Target, *Rhizobium rhizogenes* FabZ (3-hydroxyacyl-[acyl-carrier-protein] dehydratase): MTEDAKTSLSSADIIEIMKLLPHRYPFLMVDRIIEIDSDNSAIGIKNVTANEPQFTGHFPGSPIMPGVLLIEGMAQTAGAICARKDGIGGNLVYFMTIDNARFRKPVVPGDRVEFHVVKQKQRGTIWKFHCDAKVDGSVVAEADIGAMIVRKDPDQA
Starting binder, an 86-residue minibinder: GELELRIKILEEFLETMEKFREFAEKNGELGFWSDAMWKYLEEMEKEAKKALKLAKKGKGEINKFFARILPSLSFLKRIMIVYENQ

Backbone model:
Amino acid sequence: MTEDAKTSLSSADIIEIMKLLPHRYPFLMVDRIIEIDSDNSAIGIKNVTANEPQFTGHFPGSPIMPGVLLIEGMAQTAGAICARKDGIGGNLVYFMTIDNARFRKPVVPGDRVEFHVVKQKQRGTIWKFHCDAKVDGSVVAEADIGAMIVRKDPDQA
Amino acid sequence: GELELRIKILEEFLETMEKFREFAEKNGELGFWSDAMWKYLEEMEKEAKKALKLAKKGKGEINKFFARILPSLSFLKRIMIVYENQ
């Protein structure tokens, strides 16, 4: 399948993600985004590997992906598609809330995590997404995440 | 306006860094927190202090530092919220 920019079947590779998000090592939690439907929904992909810094202490002899980093992957996925709709580099996202966080199953190195994000509402610069993390079709974590869009350079508008 | 909001957010970041150091110390290394994570945050703290100093002098270059700092603030707040609700 040949991809054109901004198609209804669009995806974002790591190069585009790095343009959409300011996050870098060790906090960038999304390798790819697929099934992008504007800023309404998408699936972020994180390939969890044994060679990541969080596993040096979490936990010795038993590497388990910290739940808070799964939440971060959800937030980055949602933030990326909001940034993509408004043009790369146009807006930043300021975190405001987490609600209904649940951690149901452990995630370990070797897991391919899908961050399913679906926008629930937007009021001006404030948005809210419902998010599920899935491994092999099973929900392993979920949360509702709210944020405010902040203009990157208000003086140049 | 927007400039005042950005100054408040940078000040919040510096306050949050102080709270997070106390939180991490009180909670015994947090398990997953690495030297690489601390190094990154300390650079962001340095950038936030520089940005606020320039803003006080009316230089107005706050925006180029803001983009890197905002995700770090967001992440620290998320960690403390999730960890305290356990």
């Amino acid at each position: 399948m040949t991809e054109d920019a901004k198609t209804s079947l669009s995806s974002a590779d790591i190069i585009e993600i790095m343009k959409l998000l300011p996050h870098r090592y060790p906090f960038l939690m999304v390798d790819r985004i697929i099934e992008i439907d504007s800023d309404n929904s998408a699936i972020g992909i994180k390939n969890v590997t044994a060679n990541e810094p969080q596993f040096t202490g979490h936990f010795p002899g038993s590497p388990i992906m910290p739940g808070v980093l799964l939440i971060e992957g959800m937030a980055q996925t949602a933030g990326a598609i909001c940034a993509r709709k408004d043009g790369i580099g146009g807006n930043l996202v300021y975190f405001m809330t987490i609600d209904n966080a649940r951690f149901r199953k452990p995630v370990v190195p070797g897991d391919r995590v899908e961050f399913h994000v679906v926008k629930q509402k937007q009021r001006g610069t404030i948005w809210k997404f419902h998010c599920d993390a899935k491994v092999d079709g099973s929900v392993v974590a979920e949360a509702d995440i709210g944020a405010m869009i902040v203009r990157k350079d208000p003086d140049q508008a | 306006g927007e400039l005042e909001l950005r100054i408040k957010i940078l000040e919040e970041f510096l306050e949050t860094m102080e709270k997070f150091r106390e939180f991490a110390e009180k909670n015994g290394e947090l398990g997953f927190w690495s030297d690489a994570m601390w190094k990154y945050l300390e650079e962001m703290e340095k950038e936030a202090k520089k940005a606020l100093k320039l803003a006080k002098k009316g230089k107005g270059e706050i925006n180029k530092f803001f983009a890197r700092i905002l995700p770090s603030l967001s992440f620290l707040k998320r960690i403390m919220i999730v960890y305290e609700n356990q």

FabZ carries out the dehydration step in bacterial fatty acid synthesis. All the structures here are predicted models, and every call on binding is computed too, from how a structure prediction model scored the interface; nothing was measured.

The site on the target is mostly greasy. Its helices offer V68, L69, I71 and A75, its strands offer L92, V93, Y94, F95 and I98, and its loops add P22, P26 and F27. Charge is sparse, with E72 in the middle and R24, K152 and D153 nearer the edges.

In the starting model, the binder's helix 3 does much of the work. Its F66, A67 and L70 lie against target L92, S74 hydrogen-bonds to the backbone of F95, F75 sits against F27, L69 and E72, and R78 forms a salt bridge with E72. Helix 2 places M37 and Y40 over P26 and F27. From helix 1, E12 hydrogen-bonds to Y94. The loop residue F32 touches Q54, H58, P66 and V68.

Design 1: S74L

Binding strength for the S74L variant seems lower than for the starting binder, which was the current lead and stayed so. S74 is on helix 3, where its side chain hydrogen-bonded to the backbone of target F95 and also rested against that residue. The model gave no reliable placement for L74, so its new contacts can't be read. A likely reason for the drop is polarity: leucine is greasy and can't make that side-chain hydrogen bond.

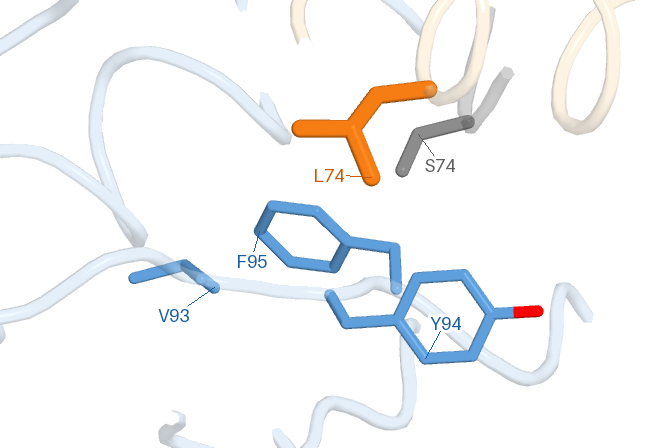
Close-up of S74L, with the old side chain in gray, the new one in orange and target residues V93, Y94 and F95 in blue. The close-ups each come from a single predicted structure, whose polar contacts are dashed; only those that persist from model to model count as bonds in the text.

Design 2: E12K

It seems that E12K, when placed in the current lead, is unfavorable to binding, again by prediction, so the lead didn't change. E12 is on helix 1 and hydrogen-bonded to target Y94. K12 made no lasting contact with the target. The mutation swaps a negative side chain for a positive one, and the loss of the Y94 hydrogen bond probably accounts for at least part of the result.

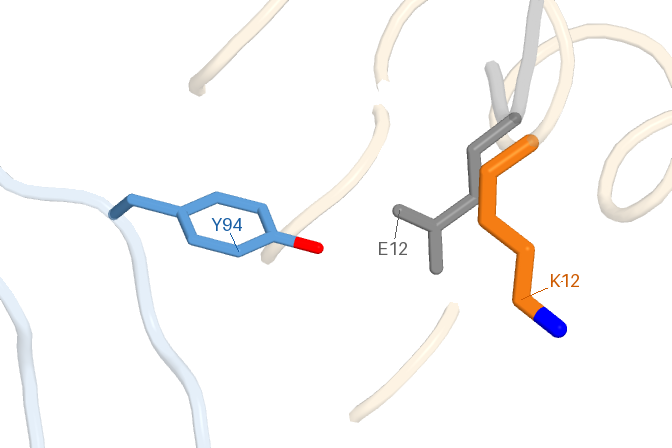
Close-up of E12K, with target residue Y94 drawn.

Design 3: R78K

According to the prediction, R78K makes the binder better at holding the target, and it became the current lead. R78, on helix 3, had a salt bridge with target E72 and lay against A75, F95 and I98. K78 kept the salt bridge and the contacts with F95 and I98, but no longer touched A75. Elsewhere, E12 now also lay against Y94, and W33 gained backbone hydrogen bonds to T56 and G57, while G31 lost its own to H58 and F32 let go of Q54 and H58. Both side chains are positive, which suits E72, but these mixed changes don't show why lysine came out ahead.

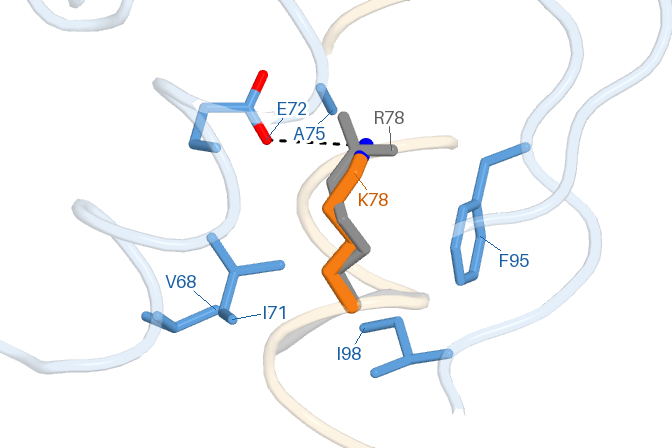
Close-up of R78K, with target residues V68, I71, E72, A75, F95 and I98 drawn.

Design 4: P71A

P71A may render the binder more potent at binding the target than the R78K lead, on the model's scoring, so the current lead now carried both mutations. P71 is on helix 3 and touched target P22 and H23; the smaller A71 kept only H23. The loop contacts from G31 and F32 to H58 came back, and F32 regained P66, but R6 lost its hydrogen bond to the backbone of R151. The direct contacts at position 71 shrank, so they don't explain the gain. One possible reason is that alanine suits a helix much better than proline does.

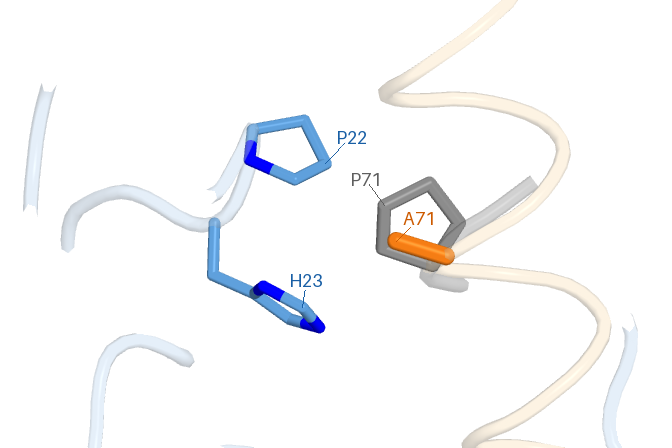
Close-up of P71A, with target residues P22 and H23 drawn.

Design 5: A67E

Predicted binding strength for the A67E variant seems level with that of the current lead, which was kept. A67, on helix 3, lay against target P22, and E67 did the same. Some contacts elsewhere went missing: E12 with Y94, K78's packing against E72, and I81 with I98. The larger, charged side chain found no new partner on the target, which may be why it brought no gain.

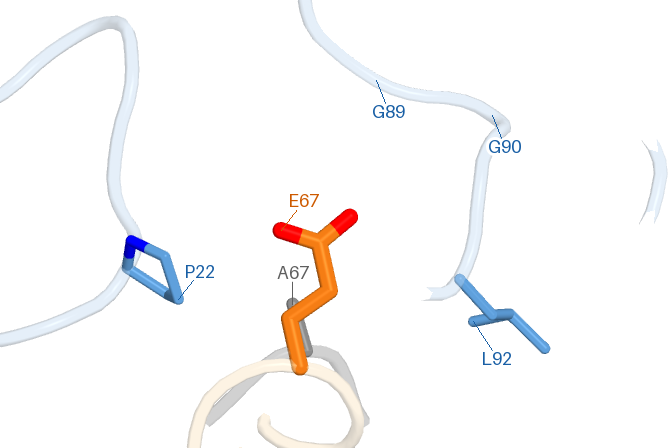
Close-up of A67E, with target residues P22, G89, G90 and L92 drawn.

Design 6: M37F

It seems that M37F, when placed in the current lead, is inconsequential for binding in the model's view, and the lead stood. M37 is on helix 2, against target P26 and F27. F37 held both and added P53 and Q54, as a bulky aromatic side chain plausibly could. Nearby, W33 moved from F27 to V68 and L69, and G31 lost its backbone hydrogen bond to H58. Those losses may have offset the extra contacts.

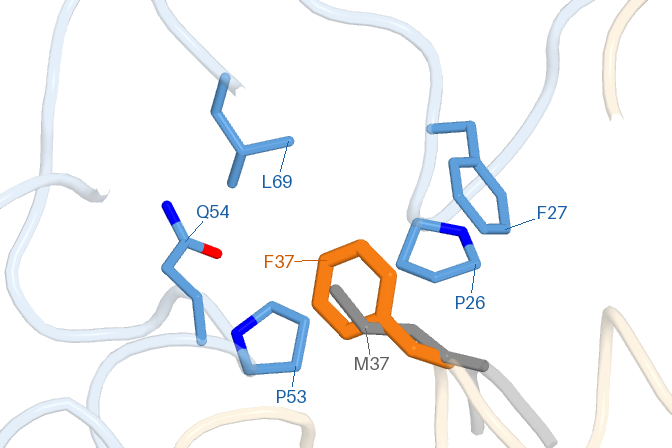
Close-up of M37F, with target residues P26, F27, P53, Q54 and L69 drawn.

Design 7: F75A

According to the prediction, F75A makes the binder worse at holding the target, so it wasn't carried forward. F75, on helix 3, filled a spot between target F27, L69 and E72. A75 kept only a faint contact with E72, and I81 also lost I98. Size is the likely reason: alanine is too small to replace what the phenylalanine ring covered on this greasy patch.

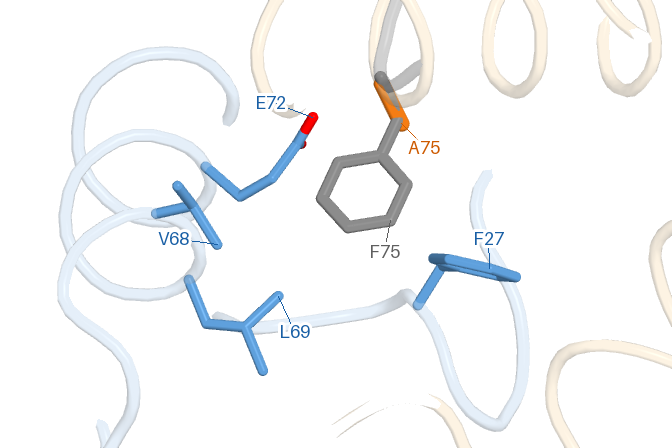
Close-up of F75A, with target residues F27, V68, L69 and E72 drawn.

Design 8: K77R

K77R may render the binder equally potent at binding the target, going by the computed ranking, and the current lead remained. K77, on helix 3, hydrogen-bonded to Y94 and lay along F95. R77 stayed against F95 but hydrogen-bonded to that residue's backbone instead of to Y94. One polar contact replaced another and the positive charge was kept, which fits an even result.

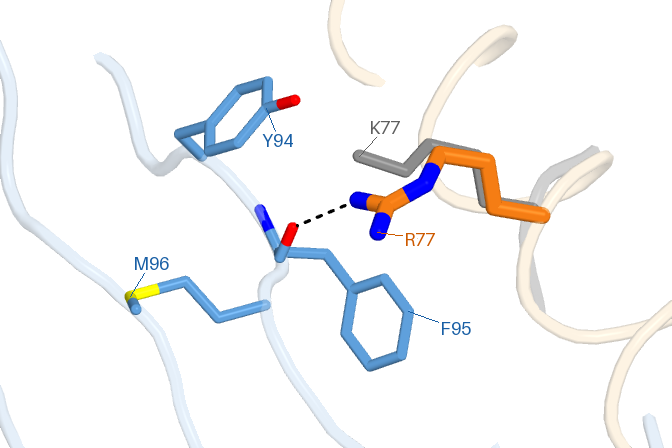
Close-up of K77R, with target residues Y94, F95 and M96 drawn.

Design 9: V82M

Predicted binding strength for the V82M variant seems level with that of the current lead, which stayed in place. V82, near the end of helix 3, touched target V68 and F103. The longer M82 reached I71 and I98 as well. Meanwhile K78 lost its packing against E72, and I81 lost I98. Greasy contacts gained in one place and lost in another may roughly cancel.

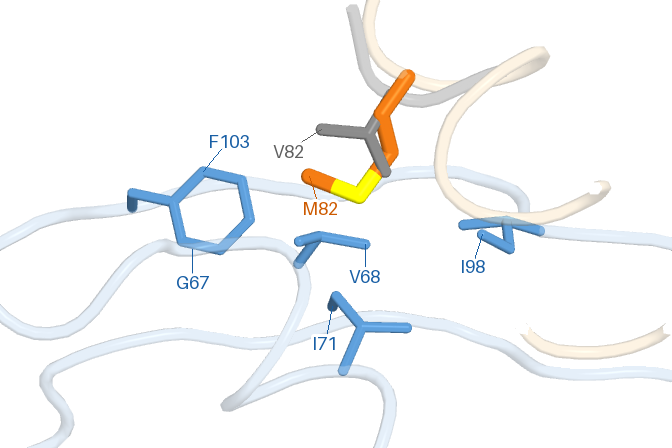
Close-up of V82M, with target residues G67, V68, I71, I98 and F103 drawn.

Design 10: I9A

It seems that I9A, when placed in the current lead, is inconsequential for predicted binding, so the lead was unchanged. I9, on helix 1, had no lasting contact with the target, and A9 only grazed Y94. The binder did settle into a somewhat different pose: W33 picked up Q54, T56 and G57, while E12 stopped resting against Y94 and both G31 and F32 lost H58. With so little contact at position 9 to begin with, a level result isn't surprising.

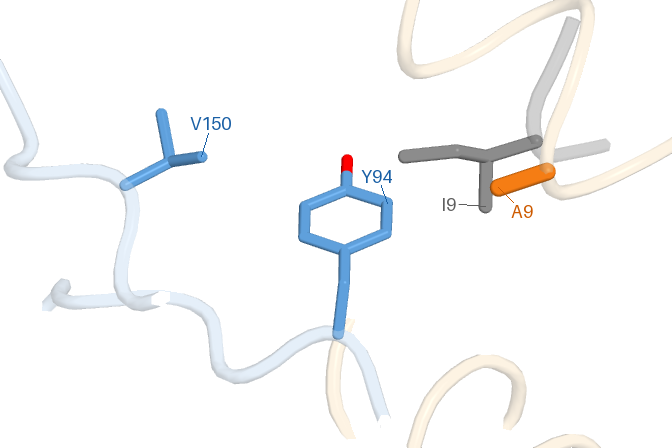
Close-up of I9A, with target residues Y94 and V150 drawn.

Design 11: L70Y

According to the prediction, L70Y makes the binder worse at holding the target, and the current lead was kept. L70, on helix 3, sat against target L92, V93 and Y94. Y70 touched the same three, but E12 lost all contact with Y94 and K77 lost its packing against F95. Tyrosine is bulkier and more polar than leucine, so it may have crowded those neighbors.

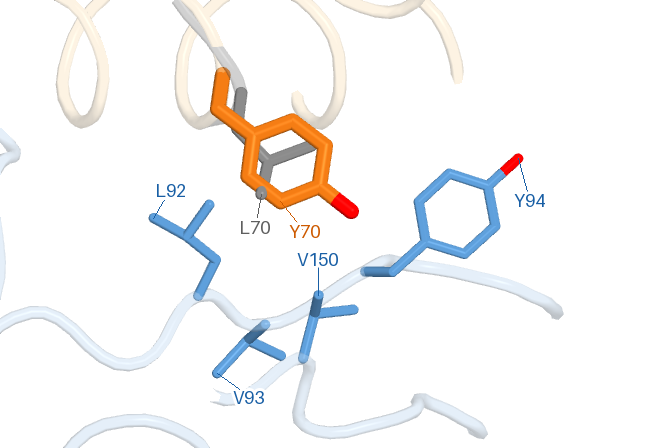
Close-up of L70Y, with target residues L92, V93, Y94 and V150 drawn.

Design 12: F32L

F32L may render the binder equally potent at binding the target, by the model's estimate, and it did not replace the current lead. F32 is a loop residue that touched Q54, H58, P66 and V68. L32 held none of them steadily, and K78 lost its packing against E72. The contacts would suggest a loss, so they don't explain the even ranking.

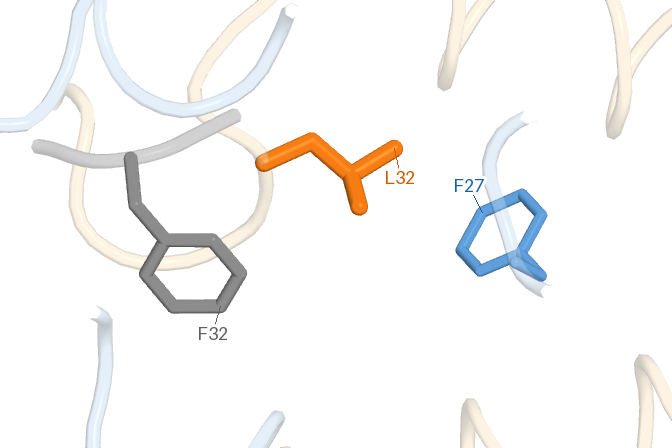
Close-up of F32L, with the old binder laid onto the new pose and target residue F27 drawn.

Design 13: I62Y

Predicted binding strength for the I62Y variant seems level with that of the current lead, which held its place. I62, in the loop before helix 3, made only marginal contact with target D153. The larger Y62 lay against L92 and K152, while K78 again lost its packing against E72. The added contact at this position evidently didn't count for much in the prediction.

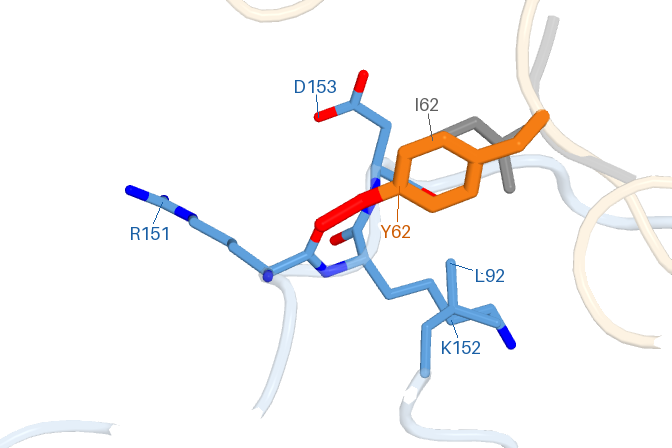
Close-up of I62Y, with target residues L92, R151, K152 and D153 drawn.

Design 14: M37I

It seems that M37I, when placed in the current lead, is unfavorable to predicted binding, so the lead stayed. I37 touched P26 and F27 on the target, just as M37 had, and I62 even gained contact with Q156. The contacts give no reason for the drop. Both side chains are greasy, so greasiness alone doesn't seem to be enough at this position.

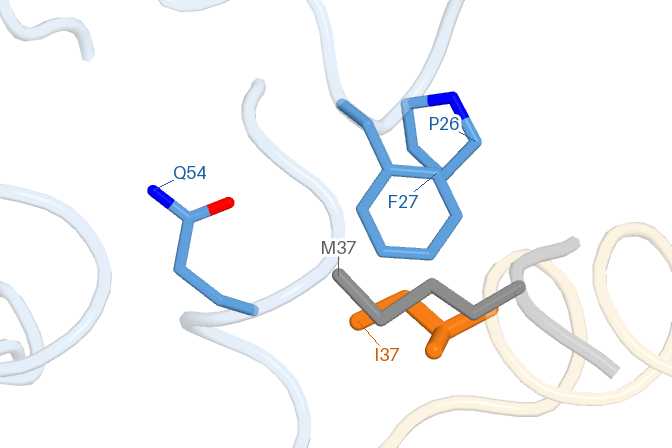
Close-up of M37I, with target residues P26, F27 and Q54 drawn.

Design 15: Y40N

According to the prediction, Y40N makes the binder worse at holding the target, and it was not adopted. Y40, on helix 2, lay against target P26 and F27. N40 still touched both, but A36 lost Y25. Binder R68 also moved away from the like-charged R24, which ought to help if anything. Asparagine is smaller, more polar and not aromatic, so it probably covers this greasy pair less well.

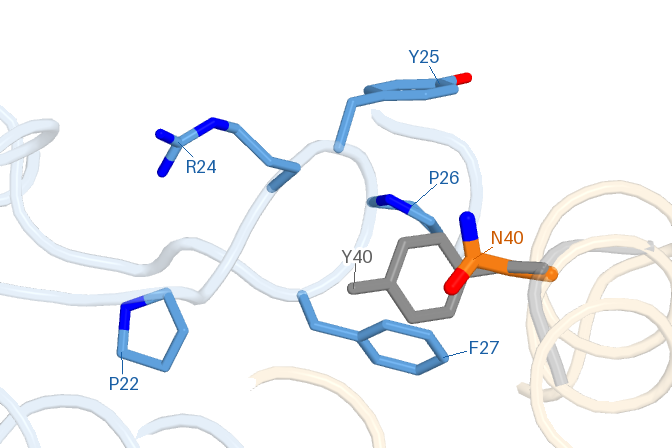
Close-up of Y40N, with target residues P22, R24, Y25, P26 and F27 drawn.

Where it ended up

The overall best was the design carrying R78K and P71A, predicted to bind far better than the starting binder. Its modelled interface is confident. K78 pairs with E72, A71 touches H23, and E12, S74, F75, L70, M37 and Y40 all keep their places.

Final binder: GELELRIKILEEFLETMEKFREFAEKNGELGFWSDAMWKYLEEMEKEAKKALKLAKKGKGEINKFFARILASLSFLKKIMIVYENQ

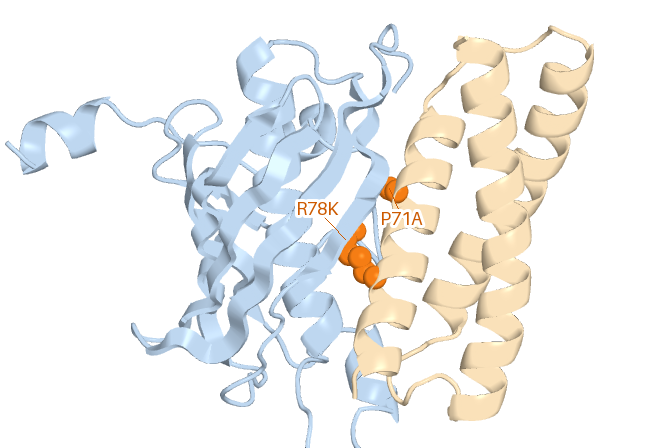
The whole final complex, with the target in pale blue, the binder in pale orange and the side chains that differ from the start shown as orange spheres.

What this target wants from a binder

The predictions favor a helix laid across L92 to F95 and reaching E72. On it, position 70 wants leucine rather than tyrosine, position 74 a small polar side chain that can hydrogen-bond to the F95 backbone, and position 75 a large aromatic one, since alanine left F27 and L69 uncovered. Position 78 wants a positive charge facing E72, with lysine ranked above arginine. Alanine beat proline at position 71, though the contacts don't settle why.

On the neighboring helices, keep a glutamate at 12 to meet Y94, and avoid lysine there. Keep tyrosine at 40 over P26 and F27, not asparagine. At 37, methionine and phenylalanine ranked alike and isoleucine fell behind.

Other positions looked tolerant of the one change each was given: 9, 32, 62, 67, 77 and 82. Extra contacts at 37, 62 and 82 brought no predicted gain, so adding contacts is not a goal in itself here.